Mutations in a minibinder designed against the Htaa protein

The starting design was a helical minibinder of 64 residues that laid its first helix across a Zhihengliuella Htaa protein, with its other helices near the target's N-terminus. Experiments might show different effects, because all structures and outcomes here are model predictions.

Target sequence, possibly a single domain: MRWETLFADLEAQLNGEAARGRTAEIQEMVSYERSQVPMAGRLVAWVGQEVDLVTLGGQRFSGVLRTSGSGWVALRSGALEYIVFTGAIRSIEGRGQRVGSTDRARISLRLALRAIARDRSAVTIFATDGEVAVTGTIDYVGTDFLQVAVHAPGELPERGAITARQVLPLAAVAVIQRRS

Starting binder sequence: NNLEDMKEDVEELGEAEISAKIKNEGLSEKEARKAAKEYFEGYLRKSKDDDFREALESFVDSLS

A model of the two together, with the target as the first chain:
């Protein structure tokens, strides 16, 4: 049994519980907390639903909301998965009227990024200004930065294919795209 | 250090599982810790990665 399996099983379990808890919590919360909902509670309520979002840099992304973590959400669109930093969202549209709770445990952004790095997934990283910052493989996740081995998306992250190693502050990142 | 990062991540996942059991299933902290210990022990028996095994063992041992 590998780290990736444990992470995937727990992520799926926590997301399933968020959906079930969302239903029960919305029935209770509708009477009390509509005016006091943080954005994270709205996003949790949309897990499993199609969403459309626009980043601060004006890029548009659509897909099924798979995960609502601490500081990030995951979208799936066909073969593509997007990790979207919630601080980089300008607007997001979903179809849910319900509210989820944010007082349950949620997976941190750094843990999610380390999972991508451990999977050795090739990624495309979009900056907050709307430009592609880099394509490559994440080598290391620091407390406030990523180190990326730069290479073409179809190549393995090996010495001959790597053209640079870049450090990206997390504050400069909006979206990490990978093919699942 | 890969082992240190792995321990941190296993602990975060484990704490998330415990918290979810308390809040969503109504378990006491003692009950939730016992359930989490049993869950992670299943992964420990199957792991072949030394760093992952050590991180799991460390977390499981902390659930007394």
């Amino acid at each position: 049994m590998r780290w990736e399996t444990l992470f995937a099983d727990l992520e799926a379990q926590l997301n399933g519980e968020a959906a079930r808890g969302r239903t029960a919590e919305i029935q209770e919360m509708v009477s009390y907390e509509r005016s006091q909902v943080p954005m994270a509670g709205r996003l949790v309520a949309w897990v499993g639903q199609e969403v459309d979002l626009v980043t601060l840099g004006g890029q548009r992304f659509s897909g099924v909301l798979r995960t609502s973590g601490s500081g990030w959400v995951a979208l799936r669109s066909g073969a593509l998965e997007y990790i979207v930093f919630t601080g980089a969202i300008r607007s997001i549209e979903g179809r849910g009227q319900r509210v989820g709770s944010t007082d349950r445990a949620r997976i941190s952004l750094r843990l999610a990024l380390r999972a991508i790095a451990r999977d050795r997934s090739a990624v495309t990283i979009f900056a907050t200004d709307g430009e592609v910052a880099v394509t490559g493989t994440i080598d290391y996740v620091g407390t406030d930065f990523l180190q990326v081995a730069v290479h073409a998306p179809g190549e393995l992250p090996e010495r001959g294919a790597i053209t640079a190693r870049q450090v990206l502050p997390l504050a400069a990142v909006a979206v990490i795209q990978r093919r699942s | 250090n890969n082992l240190e990062d792995m321990k941190e991540d296993v602990e975060e996942l484990g704490e998330a599982e415990i918290s979810a059991k308390i809040k969503n299933e109504g378990l006491s902290e003692k009950e939730a810790r016992k359930a989490a210990k049993e869950y992670f022990e299943g992964y420990l028996r199957k792991s072949k990665d030394d760093d992952f095994r050590e991180a799991l063992e460390s977390f499981v041992d902390s659930l007394s």

In helix 1 of the binder, Met6, Val10 and Leu13 lay against target Trp3, while Asp5, Glu8 and Asp9 faced a cluster formed by target Arg110, Arg114 and Arg118. The binder's Tyr39, Phe40 and Tyr43 in helix 2 and Phe52 in helix 3 gathered around target Leu6. Each round mutated the reference, meaning the best design so far, and was compared with it.

Round 1. Binder Asp9 was mutated to Glu and Tyr39 to Leu. Asp9 had packed against target Trp3 and Leu111 and formed salt bridges with Arg114 and Arg118; Tyr39 had covered target Leu6 and Leu10. The variant ranked far worse and could not be placed reliably. Glutamate keeps the charge, but its extra length may have misaligned the salt bridges, or leucine may have covered too little surface.

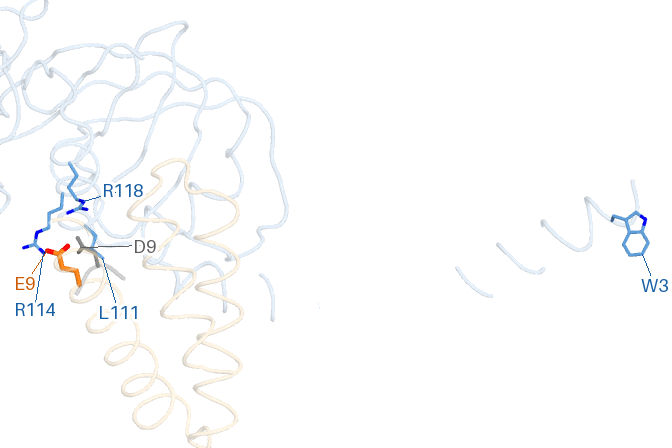
Binder Asp9 to Glu near target Trp3, Leu111, Arg114 and Arg118, with the old side chain gray, the new one orange and target residues blue. Only one of the repeated predictions is pictured each time, with dashes for its possible hydrogen bonds; the text counts only contacts that most of the models share.

Round 2. The binder received Leu13 to Arg and Lys23 to Glu, both in helix 1. Leu13 had sat among target Trp3, Phe7, Leu10, Ile107 and Leu111, whereas Lys23 only grazed target Asp103. Computed binding went down sharply, and no dependable complex emerged. Burying a charge among nonpolar side chains is costly, making Arg13 the likelier cause.

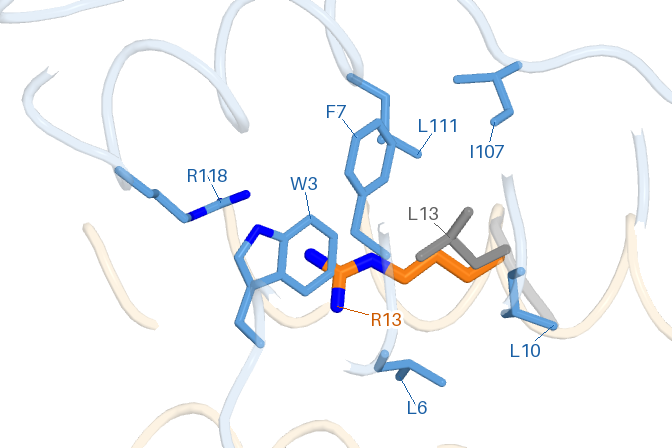
Binder Leu13 to Arg, overlaid on the earlier pose, among target Trp3, Phe7, Leu10 and Leu111.

Round 3. Binder Glu12, hydrogen-bonded to the side chain and backbone of target Ser108, became Gln. Binder Glu25, close to the like-charged target Glu17, became Lys. Predicted affinity was far lower, with the binding mode uncertain. Neutral glutamine may have accepted those hydrogen bonds less well, outweighing any relief of repulsion.

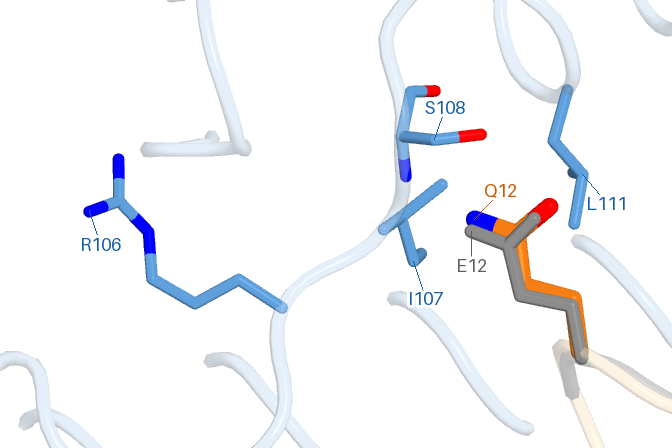
Binder Glu12 to Gln, overlaid on the earlier pose, beside target Ser108 and Leu111.

Round 4. Binder Asp5 was changed to Phe and Ser19 to Asp. The aspartate had formed a salt bridge with target Arg114, and the serine had brushed target Ala105. This variant ranked far worse and had no trustworthy placement. Removing an acid from beside the arginine cluster was a plausible cause.

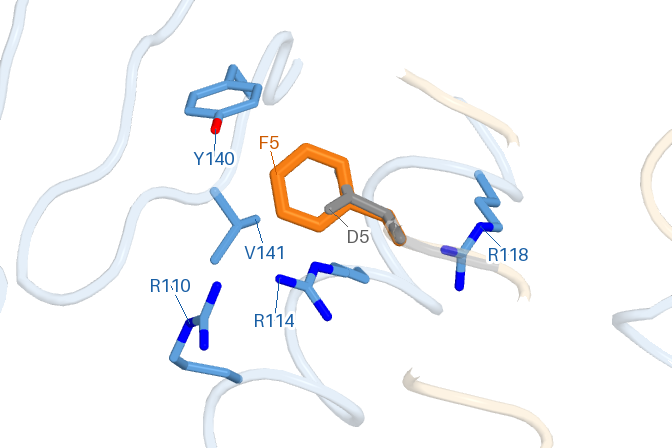
Binder Asp5 to Phe, overlaid on the earlier pose, near target Arg114, Arg118 and Tyr140.

Round 5. The mutations were binder Val10 to Thr and Ala16 to Asn. Val10 had rested on target Trp3, and Ala16 had just reached target Leu14 and Ala105. Predicted affinity fell steeply, leaving the pose unresolved. Both mutations put polar groups against nonpolar surface, where they may have shed water without gaining partners.

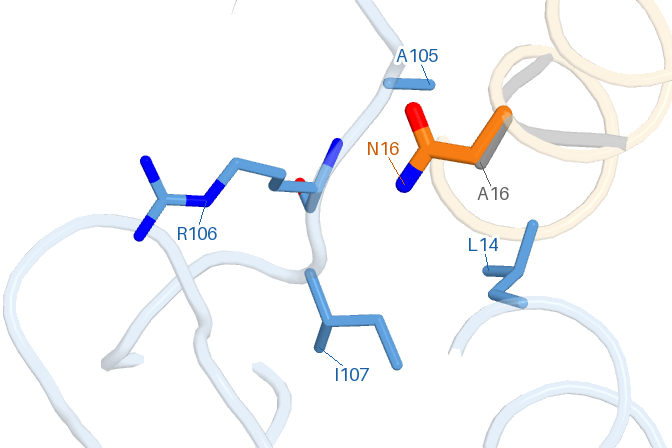
Binder Ala16 to Asn, overlaid on the earlier pose, near target Leu14, Ala105 and Ile107.

Round 6. Binder Glu8 was shortened to Asp, and Phe52 became Ile. Glu8 had paired with target Arg110 and Arg114, while Phe52 had lain against target Arg2, Trp3 and Leu6. Computed binding dropped heavily, and the complex was poorly defined. Aspartate may have fallen short of the arginines, or isoleucine, branched next to the backbone, may have fitted the ring's site badly.

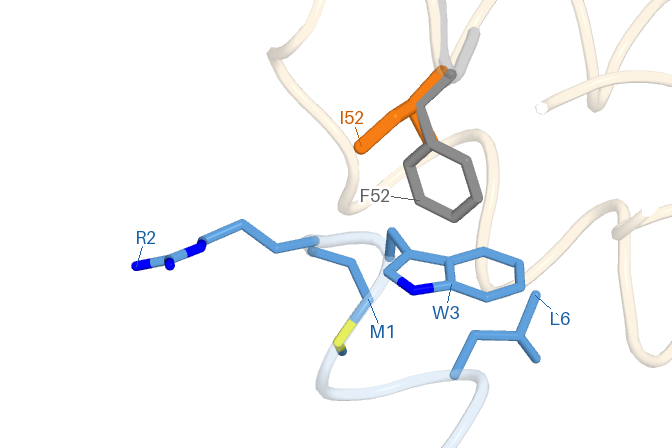
Binder Phe52 to Ile, overlaid on the earlier pose, beside target Arg2, Trp3 and Leu6.

Round 7. Binder Glu12 to Trp was combined with Glu17 to Lys. Glu12 had hydrogen-bonded to target Ser108, and Glu17 had touched target Leu10 and hydrogen-bonded to Gln13. The result ranked far worse, without a credible pose. Tryptophan cannot accept hydrogen bonds as a carboxylate does, which may explain the loss, although the lysine could have contributed.

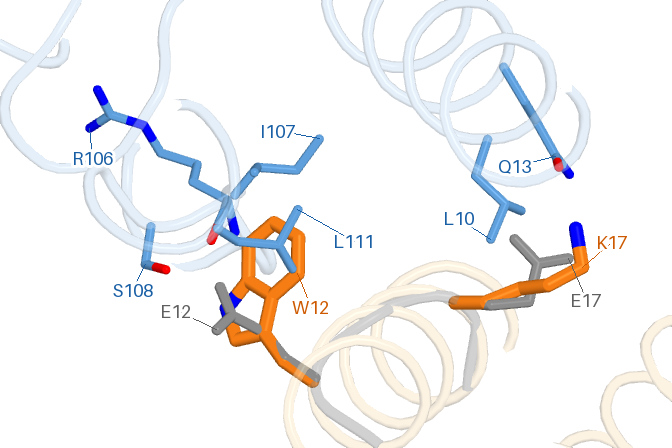
Binder Glu12 to Trp and Glu17 to Lys, overlaid on the earlier pose, near target Leu10, Gln13 and Ser108.

Round 8. Binder Ala16, in faint contact with target Leu14 and Ala105, became Leu. Binder Glu17, which met target Leu10 and Gln13, became Tyr. Predicted affinity rose, and this variant became the reference. Leu16 packed against the target loop at Ala105, Arg106 and Ile107, while Tyr17 kept Leu10 but gave up the bond to Gln13. Binder Tyr39 gained a hydrogen bond to target Asp9, though Leu13 and Phe40 lost some packing. Fuller nonpolar coverage probably helped, but neither mutation could be credited alone.

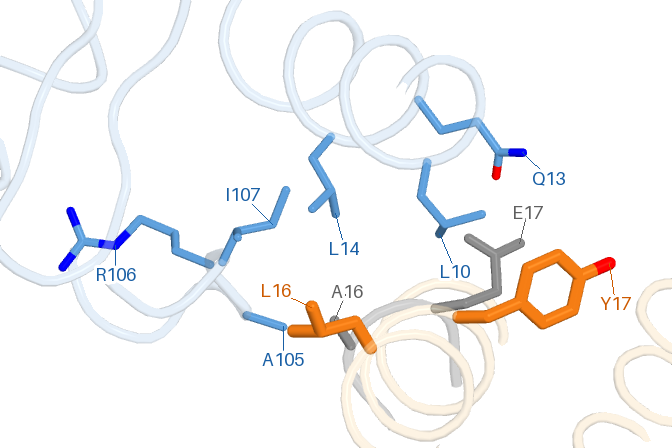
Binder Ala16 to Leu and Glu17 to Tyr, with target Leu10, Gln13, Ala105, Arg106 and Ile107.

Round 9. Binder Glu12 and Phe52 were both mutated to Tyr. The former had held target Ser108, and the latter had packed against target Arg2, Trp3 and Leu6. Computed binding went far down, and no reliable arrangement was found. Loss of the carboxylate was again a candidate, as was a new hydroxyl in the largely nonpolar site around position 52.

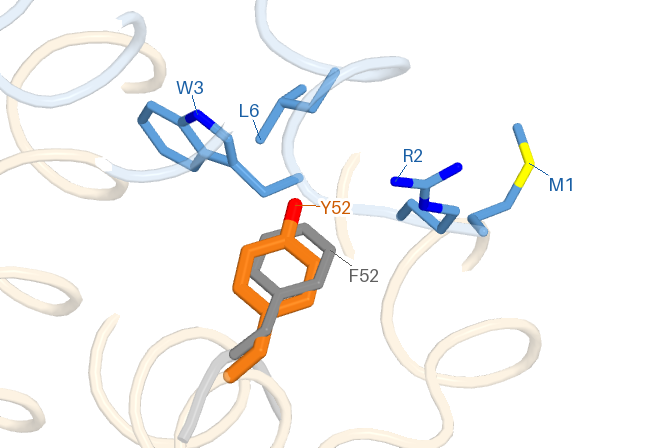
Binder Phe52 to Tyr, overlaid on the earlier pose, near target Met1, Arg2, Trp3 and Leu6.

Round 10. Binder Asp5, lying against target Arg114, was changed to Lys. Lys46 in binder helix 2, which packed on target Met1 and shared a backbone hydrogen bond with it, was changed to Ile. Predicted affinity was much lower and the placement doubtful. Lysine at position 5 was probably repelled by the arginines, and Ile46 may have disturbed the contact with Met1.

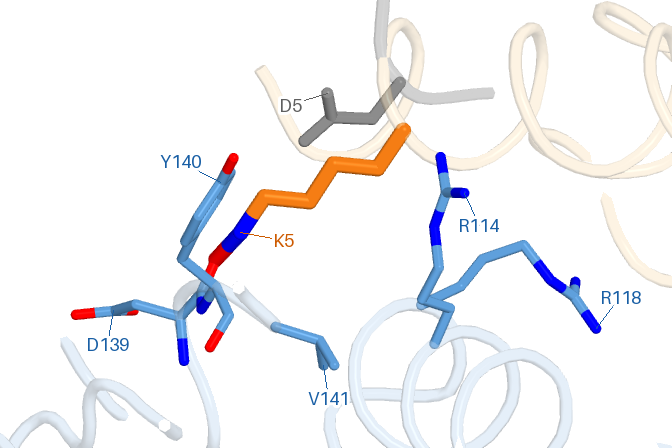
Binder Asp5 to Lys near target Arg114, Arg118 and Asp139.

Round 11. This round paired binder Leu16 to Ile with Phe52 to Leu. Leu16 had covered target Ala105, Arg106 and Ile107, and Phe52 had covered target Arg2, Trp3 and Leu6. The variant ranked about the same, so the reference was retained. Ile16 kept the loop contacts and added target Leu14, while Leu52 no longer reached Leu6. Binder Leu13 also regained target Phe7, and Lys23 formed a salt bridge with target Asp103. Both swaps seemed tolerated, although a gain may have offset a loss.

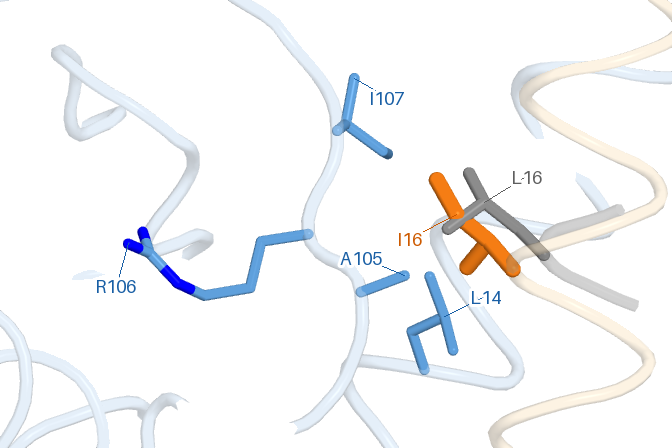
Binder Leu16 to Ile beside target Leu14, Ala105, Arg106 and Ile107.

Round 12. Binder Ser19, which skimmed target Ala105, became Asp. Asp49, in a binder loop with no lasting target contact, became Glu. Computed binding went up, and both mutations were carried forward. Asp19 hydrogen-bonded to the backbone of Ala105, while Glu49 still made no persistent contact. The new bond was the likelier source of the gain, which also pointed to Phe5 as the problem in round 4.

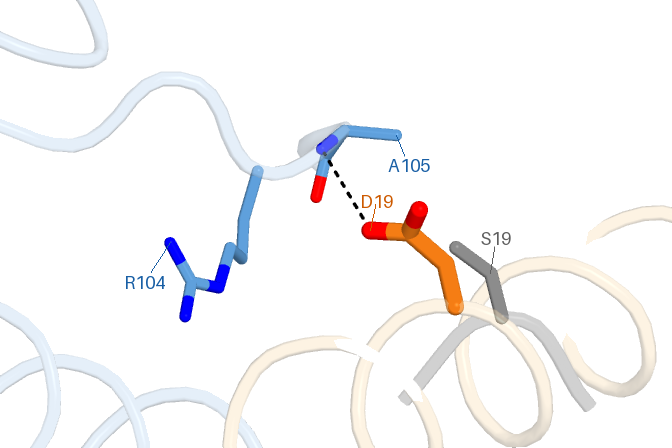
Binder Ser19 to Asp next to target Arg104 and Ala105.

Round 13. Binder Glu12 was mutated to Gly and Leu13 to Lys. Glu12 had bonded to target Ser108, and Leu13 had nestled among target Trp3, Leu6, Phe7, Leu10 and Leu111. Predicted affinity fell a long way, and the binder's position was indeterminate. Either mutation might have sufficed: glycine removes the carboxylate and tends to destabilize helices, while lysine brings charge into a nonpolar pocket.

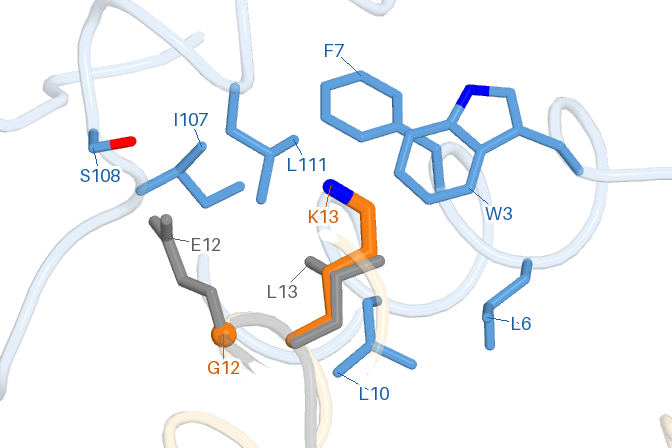
Binder Leu13 to Lys and Glu12 to Gly, overlaid on the earlier pose, near target Trp3, Phe7, Ser108 and Leu111.

Round 14. Binder Asp5, salt-bridged to target Arg114, became Trp, and Phe52, resting on target Arg2, Trp3 and Leu6, became Val. The design ranked far worse. Trp5 packed against target Arg114, Tyr140 and Val141 but could form no salt bridge, and Val52 only grazed target Met1 and Trp3. Binder Leu16, Asn24 and Tyr39 also lost contacts. The new aromatic packing apparently did not make up for these losses.

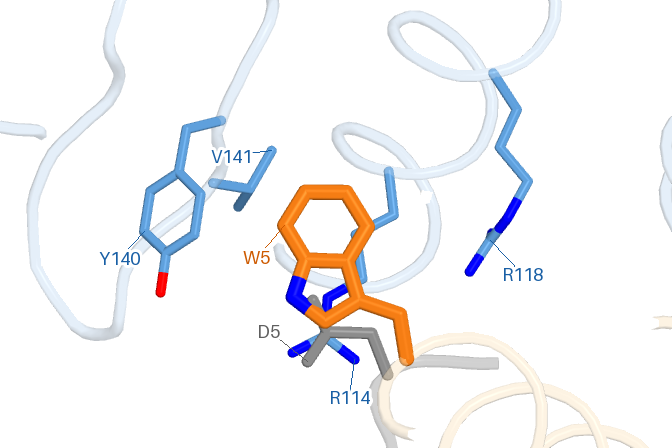
Binder Asp5 to Trp with target Arg114, Tyr140 and Val141.

Round 15. Binder Tyr17 was replaced by Leu and Phe40 by Trp. Their rings had packed on target Leu10 and Leu6, respectively. Predicted affinity was far lower. Leu17 made only glancing contact with target Leu10, Gln13 and Leu14, while Trp40 remained on Leu6. Binder Tyr39 shifted toward target Gln13 and away from Leu6 and Asp9, and the binder's own Asp9 left target Trp3. Thinner packing at position 17 or crowding by Trp40 may have unsettled the interface.

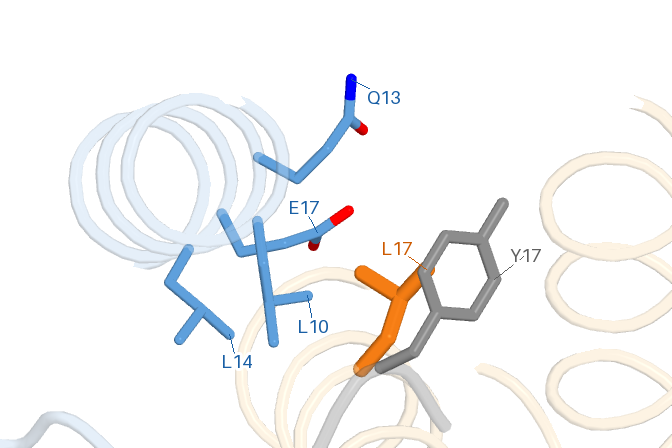
Binder Tyr17 to Leu near target Leu10, Gln13 and Leu14.

Round 16. The binder received Glu8 to Ala and Lys23 to Leu. Glu8 had formed salt bridges with target Arg110 and Arg114, and Lys23 had lain along target Arg104. Computed binding went down greatly, with no convincing pose. Loss of the salt bridges was the simplest explanation, though leucine may also have suited the charged target loop poorly.

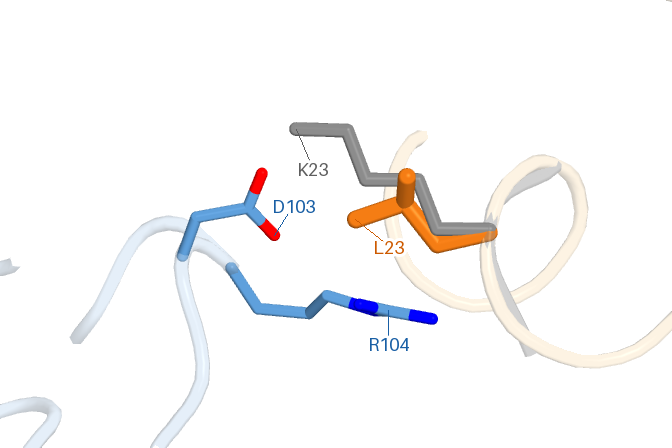
Binder Lys23 to Leu, overlaid on the earlier pose, near target Asp103 and Arg104.

Round 17. Binder Asn24, hydrogen-bonded to target Glu17 and Arg104, became Asp. Lys48, in a binder loop just within reach of target Met1, also became Asp. The variant ranked better and took over as the reference. Asp24 traded those hydrogen bonds for a salt bridge and packing with Arg104, and Asp48 made a backbone-to-backbone hydrogen bond with Met1. Added negative charge plausibly suited this arginine-rich surface, but the two contributions were not separated.

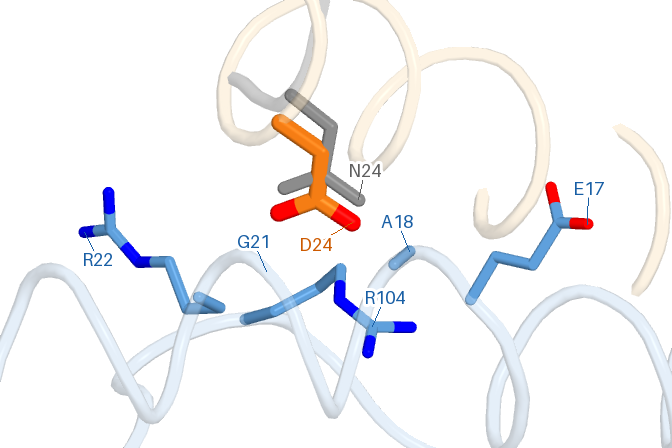
Binder Asn24 to Asp with target Glu17, Arg22 and Arg104.

Round 18. Binder Asp24, paired with target Arg104, was lengthened to Glu, and Lys46, which held target Met1, became Gln. Predicted affinity fell sharply. Glu24 kept Arg104 and added a salt bridge to target Arg106, but Gln46 lost steady contact with the target. Binder Glu8, Asp19 and Asp48 also lost their bonds to target Arg110, Ala105 and Met1, respectively. The longer acid may have shifted the binder, or Gln46 may have released the target's N-terminus.

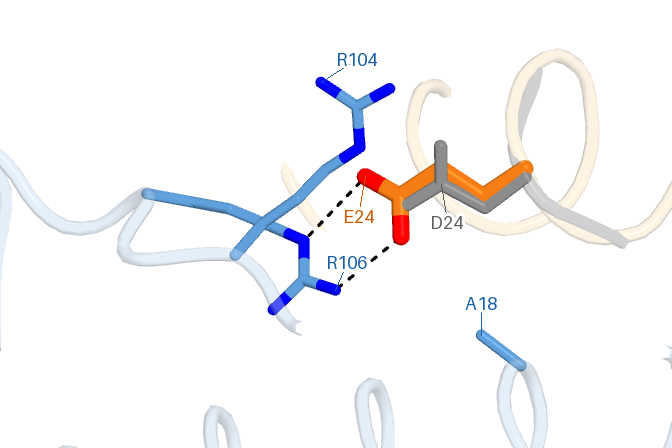
Binder Asp24 to Glu, with the old binder overlaid on the new pose, near target Ala18, Arg104 and Arg106.

The best design overall came from round 17. It ranked far better than the start, had a confidently predicted interface, and carried Ala16 to Leu, Glu17 to Tyr, Ser19 to Asp, Asn24 to Asp, Lys48 to Asp and Asp49 to Glu.

Final binder sequence: NNLEDMKEDVEELGELYIDAKIKDEGLSEKEARKAAKEYFEGYLRKSDEDDFREALESFVDSLS

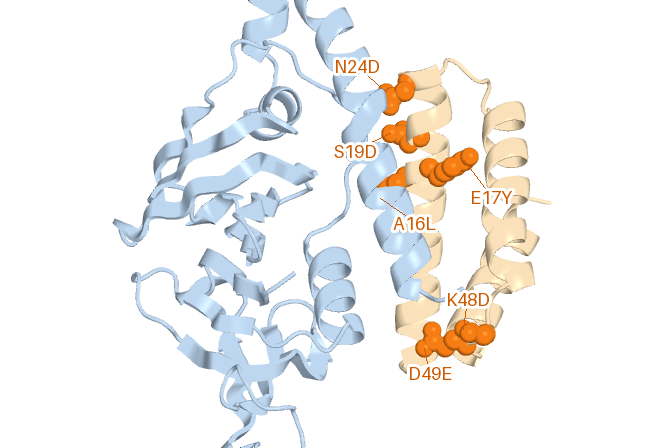
The final complex, with the target pale blue, the binder pale orange and side chains that differ from the start as orange spheres.

Because mutations came in pairs, preferences at single positions remain inferences. The predictions favor a nonpolar center: binder Met6, Val10 and Leu13 against target Trp3, Leu or Ile at position 16 against target Ala105 to Ile107, and Tyr17 on target Leu10. Around target Leu6 they favor keeping binder Tyr39, Phe40 and Tyr43, with Phe or possibly Leu at position 52.

At the edges they favor acids of the right length: binder Asp5, Glu8 and Asp9 toward target Arg110, Arg114 and Arg118, Glu12 at target Ser108, Asp19 at the backbone of target Ala105, and Asp24 at target Arg104. Binder Lys46 and Asp48 hold target Met1, and Lys23 reaches the backbone of target Asp103. The predictions argue against charged or polar groups in the nonpolar center, replacing Glu12, removing acids from the arginine cluster, and Ile, Val or Tyr at position 52. Even swaps between Asp and Glu at the interface call for caution.